Target sequence, holo-[acyl-carrier-protein] synthase from Undibacterium: MMPTPAPFSAFRIRQRRRFAARPSVCCDLAFIPAVTASLQQFGDRYLHKIFTPAEIQDARPGSCGFAASLAARFAAKEACFKLLNPDADTALPWKQVEVVRPQGRAPFIRLHQEIRHIAARQGIYHIAVSLSHDQDYAIAVASTSGYS

Starting binder, a 72-residue minibinder: SFEEVAAELEKEIDEAIAELEDMISPKLIEKLKEDKAEVLEQDNIDDMVSWADALLELIKKLKKHEEALAAS

This is the structural model for those sequences.
Amino acid sequence: MMPTPAPFSAFRIRQRRRFAARPSVCCDLAFIPAVTASLQQFGDRYLHKIFTPAEIQDARPGSCGFAASLAARFAAKEACFKLLNPDADTALPWKQVEVVRPQGRAPFIRLHQEIRHIAARQGIYHIAVSLSHDQDYAIAVASTSGYS
Amino acid sequence: SFEEVAAELEKEIDEAIAELEDMISPKLIEKLKEDKAEVLEQDNIDDMVSWADALLELIKKLKKHEEALAAS
Repeated sequence: MMPTPAPFSAFRIRQRRRFAARPSVCCDLAFIPAVTASLQQFGDRYLHKIFTPAEIQDARPGSCGFAASLAARFAAKEACFKLLNPDADTALPWKQVEVVRPQGRAPFIRLHQEIRHIAARQGIYHIAVSLSHDQDYAIAVASTSGYS
Repeated sequence: SFEEVAAELEKEIDEAIAELEDMISPKLIEKLKEDKAEVLEQDNIDDMVSWADALLELIKKLKKHEEALAAS
């Protein structure tokens, strides 16, 4: 028998935390066919608006994986914006949140310009990231508490 | 208690994943199950709840997107 939640259950703890504390882990997704469609419709304009040259180069492991690799990086940027919750600006600075994938090491986030300063004011200097994709979806997890 | 919170979150996440199981690829389902294990491996309630909330939000977004595709 599943019990009815008590006042101090996981549900009640989560409700109080949502109003008081900023999350240390955020996730997001991207629909890979939508990235493919954007590439077909806008080409290089889409690429250079969202991604740094290094990210584009890293995503080109072969033609069959390019859109999926970009989608994973897009999801990572979205997760990072949820984590950082930048204040006054409605325009997202996509390239200021850069996914870096060092050879033989886990990917991580490099912050630039204004978004780096926003993060530093919150005491955030490192963001770990996990990227995954299959078929239609890419998902990303971003964490300030040392995801591994 | 810590154990009670963990059991409630595990059940909630399992139910959410089960609702997705026929909607997205088995490989992504396996990834979500791995993420669930990481939620439950947190050593304090605050981090466990924070991770669980992020995972549940992701699952909800995946389900919502699939439902929108089916309706179009």

The site centres on target strands bearing Val25, Cys27, Leu29, Phe31, Tyr137, Ile139 and Val141, with charged residues such as Asp28, Lys82 and Asp134 around them. The binder's third helix lies along this surface, its second helix and the preceding loop meet target residues 132 to 139, and its first helix touches the target's N-terminal segment. All structures and effects on binding here are computed, not measured. Each variant mutates the reference, the best binder so far, and is compared with it.

## Variant 1: Trp51Tyr

Scored against the target, Trp51Tyr gives a predicted gain in affinity. Both rings pack from helix 3 against target Val25 and Val141, but the smaller tyrosine may let the helix settle more closely: binder Asp46 gains a salt bridge to target Arg16, and binder Asp47 a hydrogen bond to target Ser24. This variant becomes the reference.

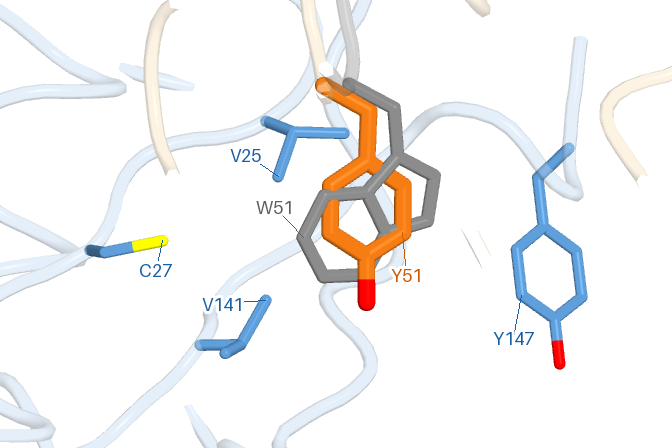
Trp51Tyr, with the old side chain gray, the new one orange, and target Val25, Cys27, Val141 and Tyr147 blue. Each close-up shows one of several predicted models, with close polar atoms joined by dashes; only those that persist from model to model count as bonds in the text.

## Variant 2: Ile24Tyr and Asp35Asn

Relative to the reference, Ile24Tyr with Asp35Asn makes the predicted interaction much weaker. Binder Ile24, in the loop, normally packs against target Tyr137, while Asp35 in helix 2 grazes target Ile139 and Val141. The variant cannot be placed reliably, so neither added bulk nor lost charge can be singled out.

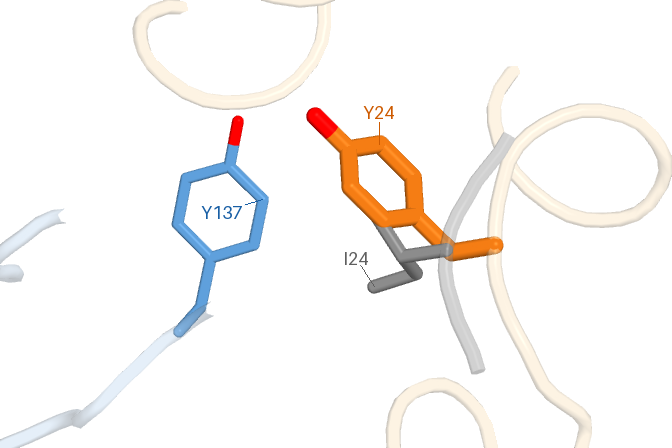
Ile24Tyr beside target Tyr137.

## Variant 3: Asp53Gly and Lys61Val

With Asp53Gly and Lys61Val installed, the binder is expected to prove far inferior. The original side chains form salt bridges with target Arg14 and Asp28, respectively. Both charges disappear, glycine and valine probably also weaken helix 3, and no dependable binding geometry emerges.

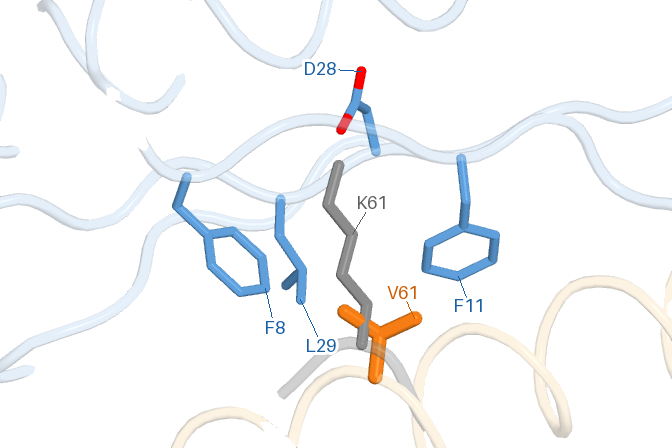
Lys61Val with target Phe8, Phe11, Asp28 and Leu29.

## Variant 4: Glu8Asn and Leu69Trp

For Glu8Asn with Leu69Trp, the model expects binding to fall sharply. In helix 1, asparagine loses glutamate's contact with target Ser9 and its hydrogen bond to the backbone of target Ala10. Tryptophan, at the end of helix 3, still meets target Phe31, but the binder shifts. Either mutation could be responsible.

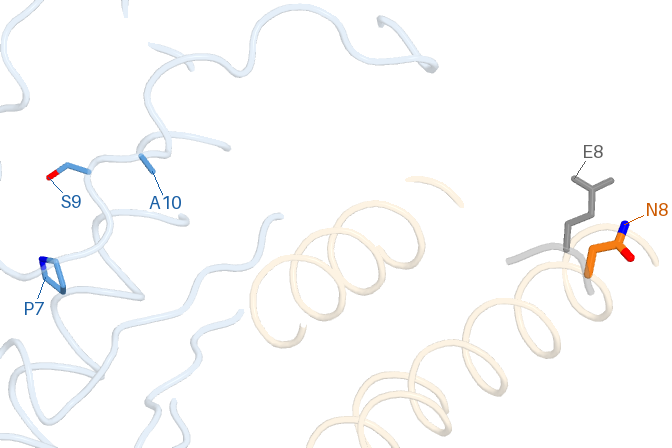
Glu8Asn with target Pro7, Ser9 and Ala10.

## Variant 5: Leu28His and Tyr51Trp

Once Leu28His and Tyr51Trp are introduced, the binder is predicted to hold the target far more loosely. Histidine keeps leucine's contacts with target His133, Asp134 and Tyr137 and adds backbone hydrogen bonds, though these may not repay the cost of burying a polar ring. Restoring tryptophan also removes the two polar contacts gained in variant 1, so histidine's share is uncertain.

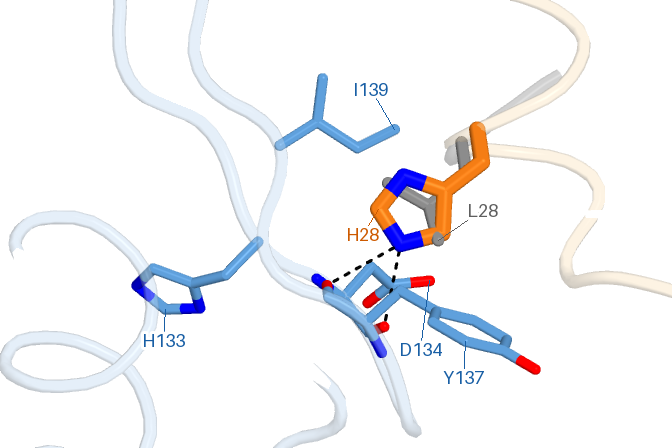
Leu28His among target His133, Asp134, Tyr137 and Ile139.

## Variant 6: Leu55Phe and Glu66Val

The pairing of Leu55Phe and Glu66Val scores as a large predicted loss in affinity. In helix 3, Leu55 only brushes target Cys27, whereas Glu66 hydrogen-bonds to target Tyr137, which a valine side chain cannot do. The modelled complex is too uncertain to separate the two effects.

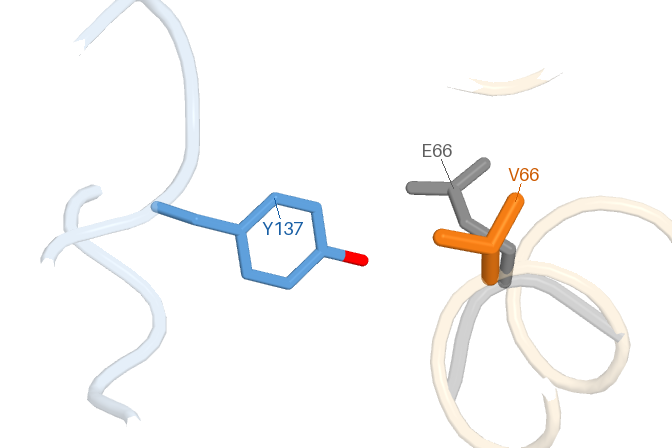
Glu66Val beside target Tyr137, with the variant laid onto the earlier design's pose.

## Variant 7: Val49Ile and Tyr51Val

Compared with the reference, Val49Ile with Tyr51Val greatly weakens the computed interaction. Isoleucine keeps the contact with target Ile13 and adds Ala10. Valine at 51 still touches target Val25 but no longer reaches Val141, suggesting that a larger side chain is needed to span the two.

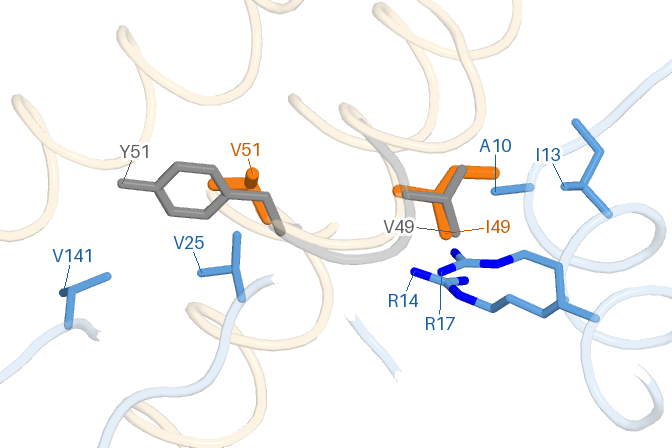
Val49Ile and Tyr51Val with target Ala10, Ile13, Arg14, Arg17, Val25 and Val141.

## Variant 8: Ala54Glu

Ala54Glu is predicted to make a far poorer binder. Alanine sits in helix 3 against target Val25 and Cys26. Glutamate gains a salt bridge to target Lys82 and a hydrogen bond to the backbone of target Cys27, but loses Val25, and binder residues 46, 47 and 49 lose contacts too. The space probably suits only a small side chain.

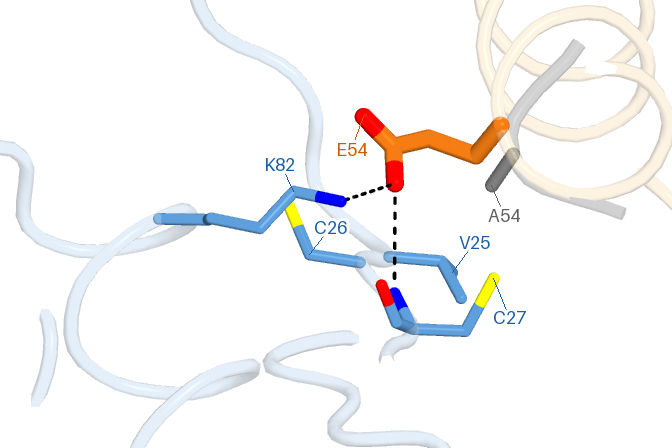
Ala54Glu with target Val25, Cys26, Cys27 and Lys82.

## Variant 9: Leu55Phe and Leu69Ala

For Leu55Phe with Leu69Ala, binding is expected to drop steeply. Phenylalanine remains at the margin of target Cys27, while alanine is too short to keep leucine's packing on target Phe31. Binder Ser25 also trades its hydrogen bond to target Asp134 for one to Gln135. Either mutation may contribute.

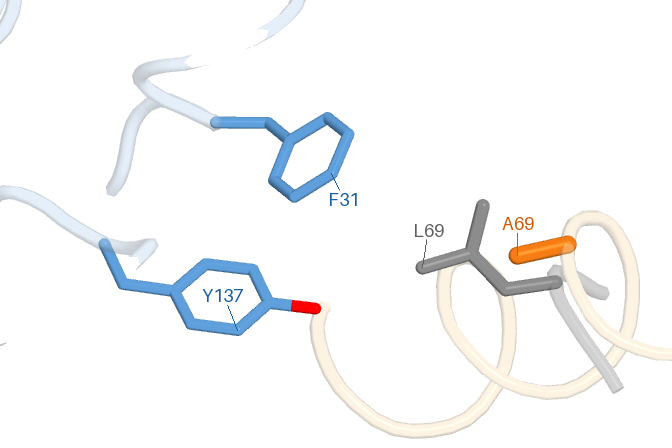
Leu69Ala with target Phe31 and Tyr137.

## Variant 10: Val5Tyr and Val49Ser

Once it carries Val5Tyr and Val49Ser, the binder grips the target more loosely in the prediction. The two valines, from helices 1 and 3, both pack against target Ile13, and neither replacement keeps a steady contact. Uncovering this hydrophobic residue plausibly explains the loss.

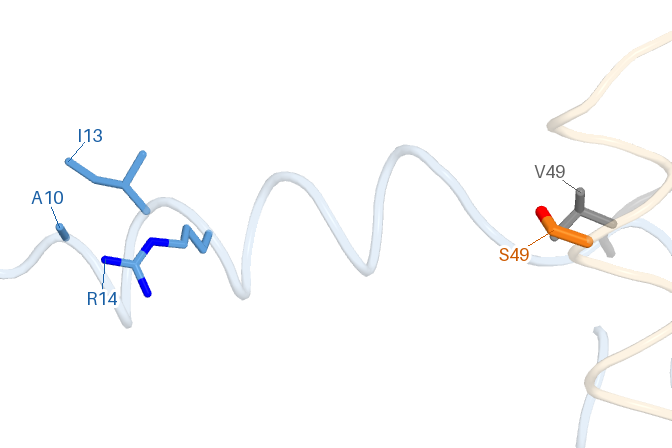
Val49Ser with target Ala10, Ile13 and Arg14.

## Variant 11: Leu9Phe and Lys60Glu

Leu9Phe with Lys60Glu yields a computed gain in affinity. Phenylalanine in helix 1 packs on target Ala10 as leucine did, and position 60 in helix 3 has no lasting target contact with either charge. Binder Ser50 gains a hydrogen bond to the backbone of target Val25, but the contacts do not reveal which mutation helps. Both enter the reference.

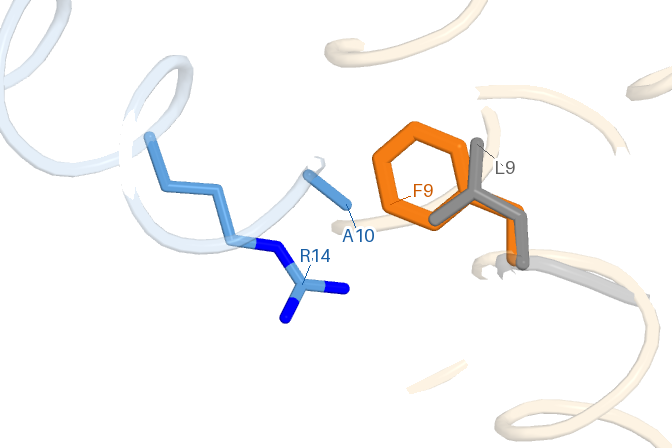
Leu9Phe with target Ala10 and Arg14.

## Variant 12: Ala6Lys and Asp35Phe

Relative to the new reference, Ala6Lys with Asp35Phe makes the modelled interaction weaker. Position 6 stays clear of the target. Phenylalanine packs on target Cys27 and Val141, more than aspartate managed, but binder Ile24, Leu28 and Lys31 each lose a contact. The ring may wedge helix 2 away.

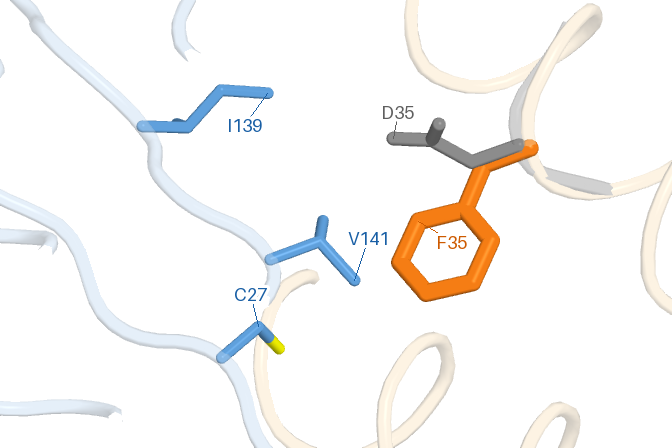
Asp35Phe with target Cys27, Ile139 and Val141.

## Variant 13: Leu62Gln and Glu66Met

With Leu62Gln and Glu66Met in place, the binder is predicted to be far inferior, and its placement becomes unreliable. Leu62 normally packs between target Leu29 and Tyr137, and Glu66 hydrogen-bonds to that tyrosine. The pair puts a polar group at the hydrophobic contact and a nonpolar one at the hydrogen bond, and either could be costly.

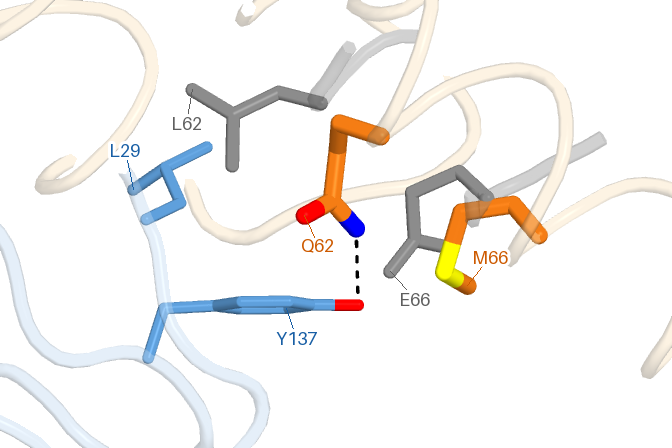
Leu62Gln and Glu66Met with target Leu29 and Tyr137.

## Variant 14: Lys61Glu

For Lys61Glu, the model expects binding to fall. Lysine pairs with target Asp28 and packs on Leu29, despite lying near target Lys82. Glutamate pairs with Lys82 instead, faces the like charge of Asp28 and loses the packing. Complementing Asp28 appears to matter more, although several helix 1 contacts also disappear.

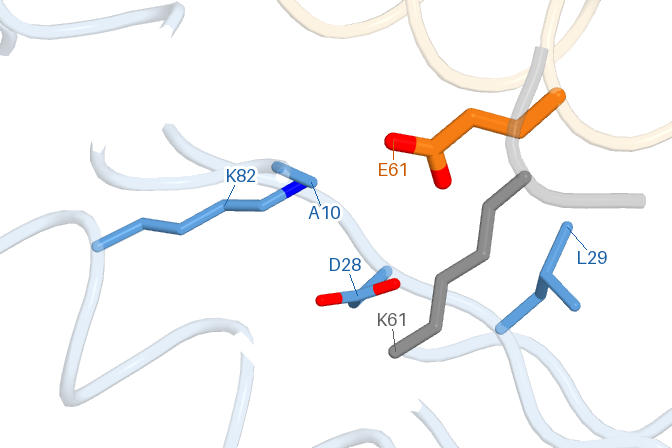
Lys61Glu with target Ala10, Asp28, Leu29 and Lys82.

## Variant 15: Leu55Tyr

With Leu55Tyr alone, the binder is computed to bind far more loosely. Tyrosine, like leucine, hardly meets target Cys27, yet binder Ile24, Ser25 and Leu28 all lose contacts. An aromatic ring here may disturb packing between the binder's own helices, which would also fit both Leu55Phe variants.

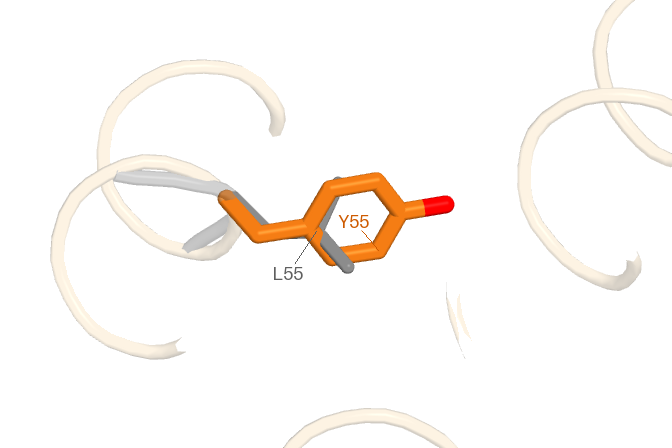
Leu55Tyr, with no target residue close enough to be drawn.

## Variant 16: Glu38Lys and Asp47Val

Scored against the target, Glu38Lys with Asp47Val brings a predicted gain in affinity. Lysine in helix 2 packs on target Tyr147, where glutamate had no steady partner. Valine gives up the hydrogen bond to target Ser24 but stays against Ser145. The binder shifts, shedding several helix 1 contacts while its Asp35 hydrogen-bonds to target Ser130 and packs on Val141. Closer seating of helix 2 may explain the gain, which belongs to the pair. Both mutations are carried forward.

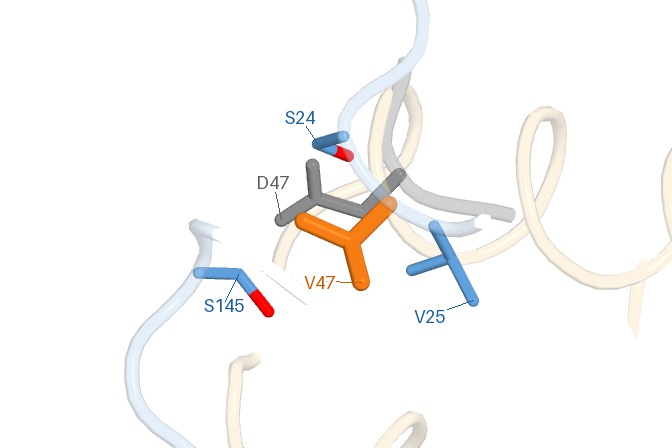
Asp47Val with target Ser24, Val25 and Ser145.

## Variant 17: Val39Ile

Against this reference, Val39Ile weakens the predicted interaction. Neither residue steadily touches the target, but the binder moves, and the new contacts of its Asp35 and Leu28 are lost. One extra methylene group in helix 2 may be enough to alter how the binder sits.

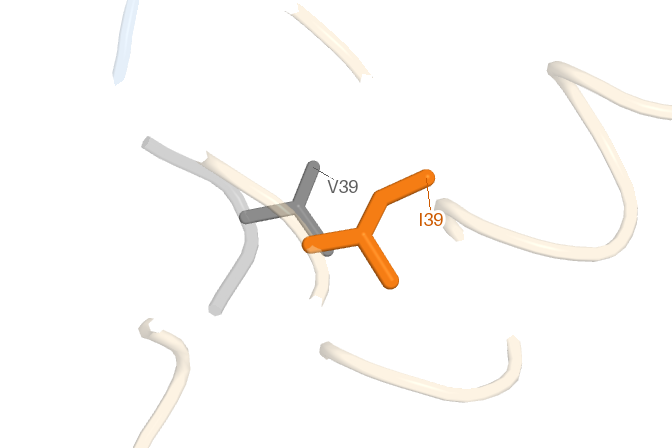
Val39Ile, with the old binder laid onto the new pose and no target residue close enough to be drawn.

## Variant 18: Val47Ile

With Val47Ile installed, the binder is expected to prove about equivalent. Isoleucine packs on target Ser145 as valine does, so this position seems to accept either branched side chain. A salt bridge from binder Lys61 to target Glu78 is lost without evident cost. The reference keeps valine.

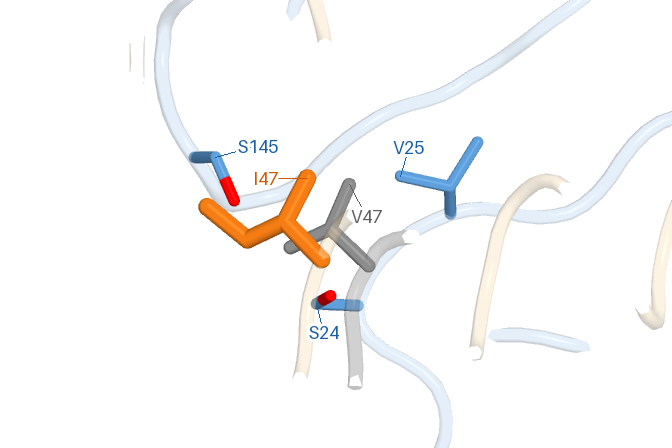
Val47Ile with target Ser24, Val25 and Ser145.

## Variant 19: Ser25Thr and His65Ile

For Ser25Thr with His65Ile, the model expects binding to hold roughly steady. Threonine preserves the loop's hydrogen bond to target Asp134 and also touches Gln135, while isoleucine takes over histidine's packing on target Phe31 and Tyr137. Each apparently fills the old role, and the reference is unchanged.

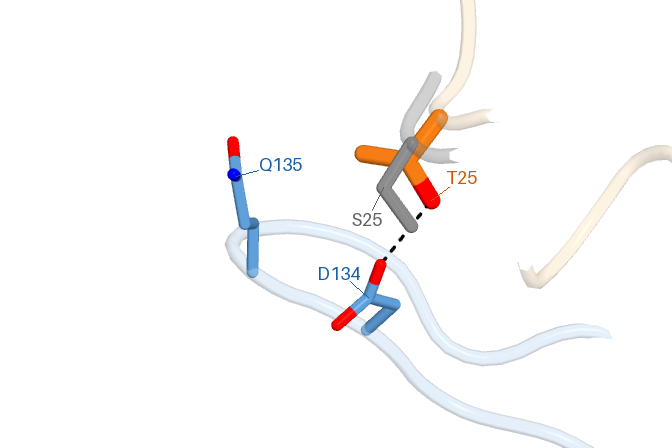
Ser25Thr with target Asp134 and Gln135.

## The resulting design

The best design is variant 16, which carries Leu9Phe, Glu38Lys, Asp47Val, Trp51Tyr and Lys60Glu. Its interface is confidently modelled, and its predicted binding is far better than that of the starting binder.

Final sequence: SFEEVAAEFEKEIDEAIAELEDMISPKLIEKLKEDKAKVLEQDNIDVMVSYADALLELIEKLKKHEEALAAS

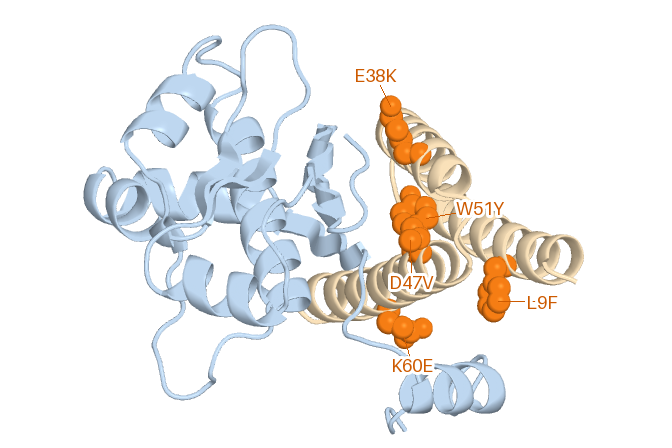
The final complex, with the target pale blue, the binder pale orange and side chains that differ from the start as orange spheres.

## What the target asks of a binder

The predictions favor a largely hydrophobic helix 3 face along the target strands: tyrosine at binder position 51 spanning target Val25 and Val141, a small residue at 54, and leucines at 58, 62 and 69 covering target Cys27, Leu29, Tyr137 and Phe31. Position 47 accepts valine or isoleucine, and 65 histidine or isoleucine.

Around this face, they favor lysine at 61 opposite target Asp28 and a hydroxyl at 25 for target Asp134. Helix 2 fares best with Leu28, Asp35 and Lys38 against the target, and Glu66 seems worth keeping, although these preferences come from paired mutations.

The changes to avoid are a long, charged side chain at 54, a negative charge at 61, an aromatic ring at 55 and extra bulk at 39. A new salt bridge or hydrogen bond is no guarantee of better predicted binding when it displaces the packing around it.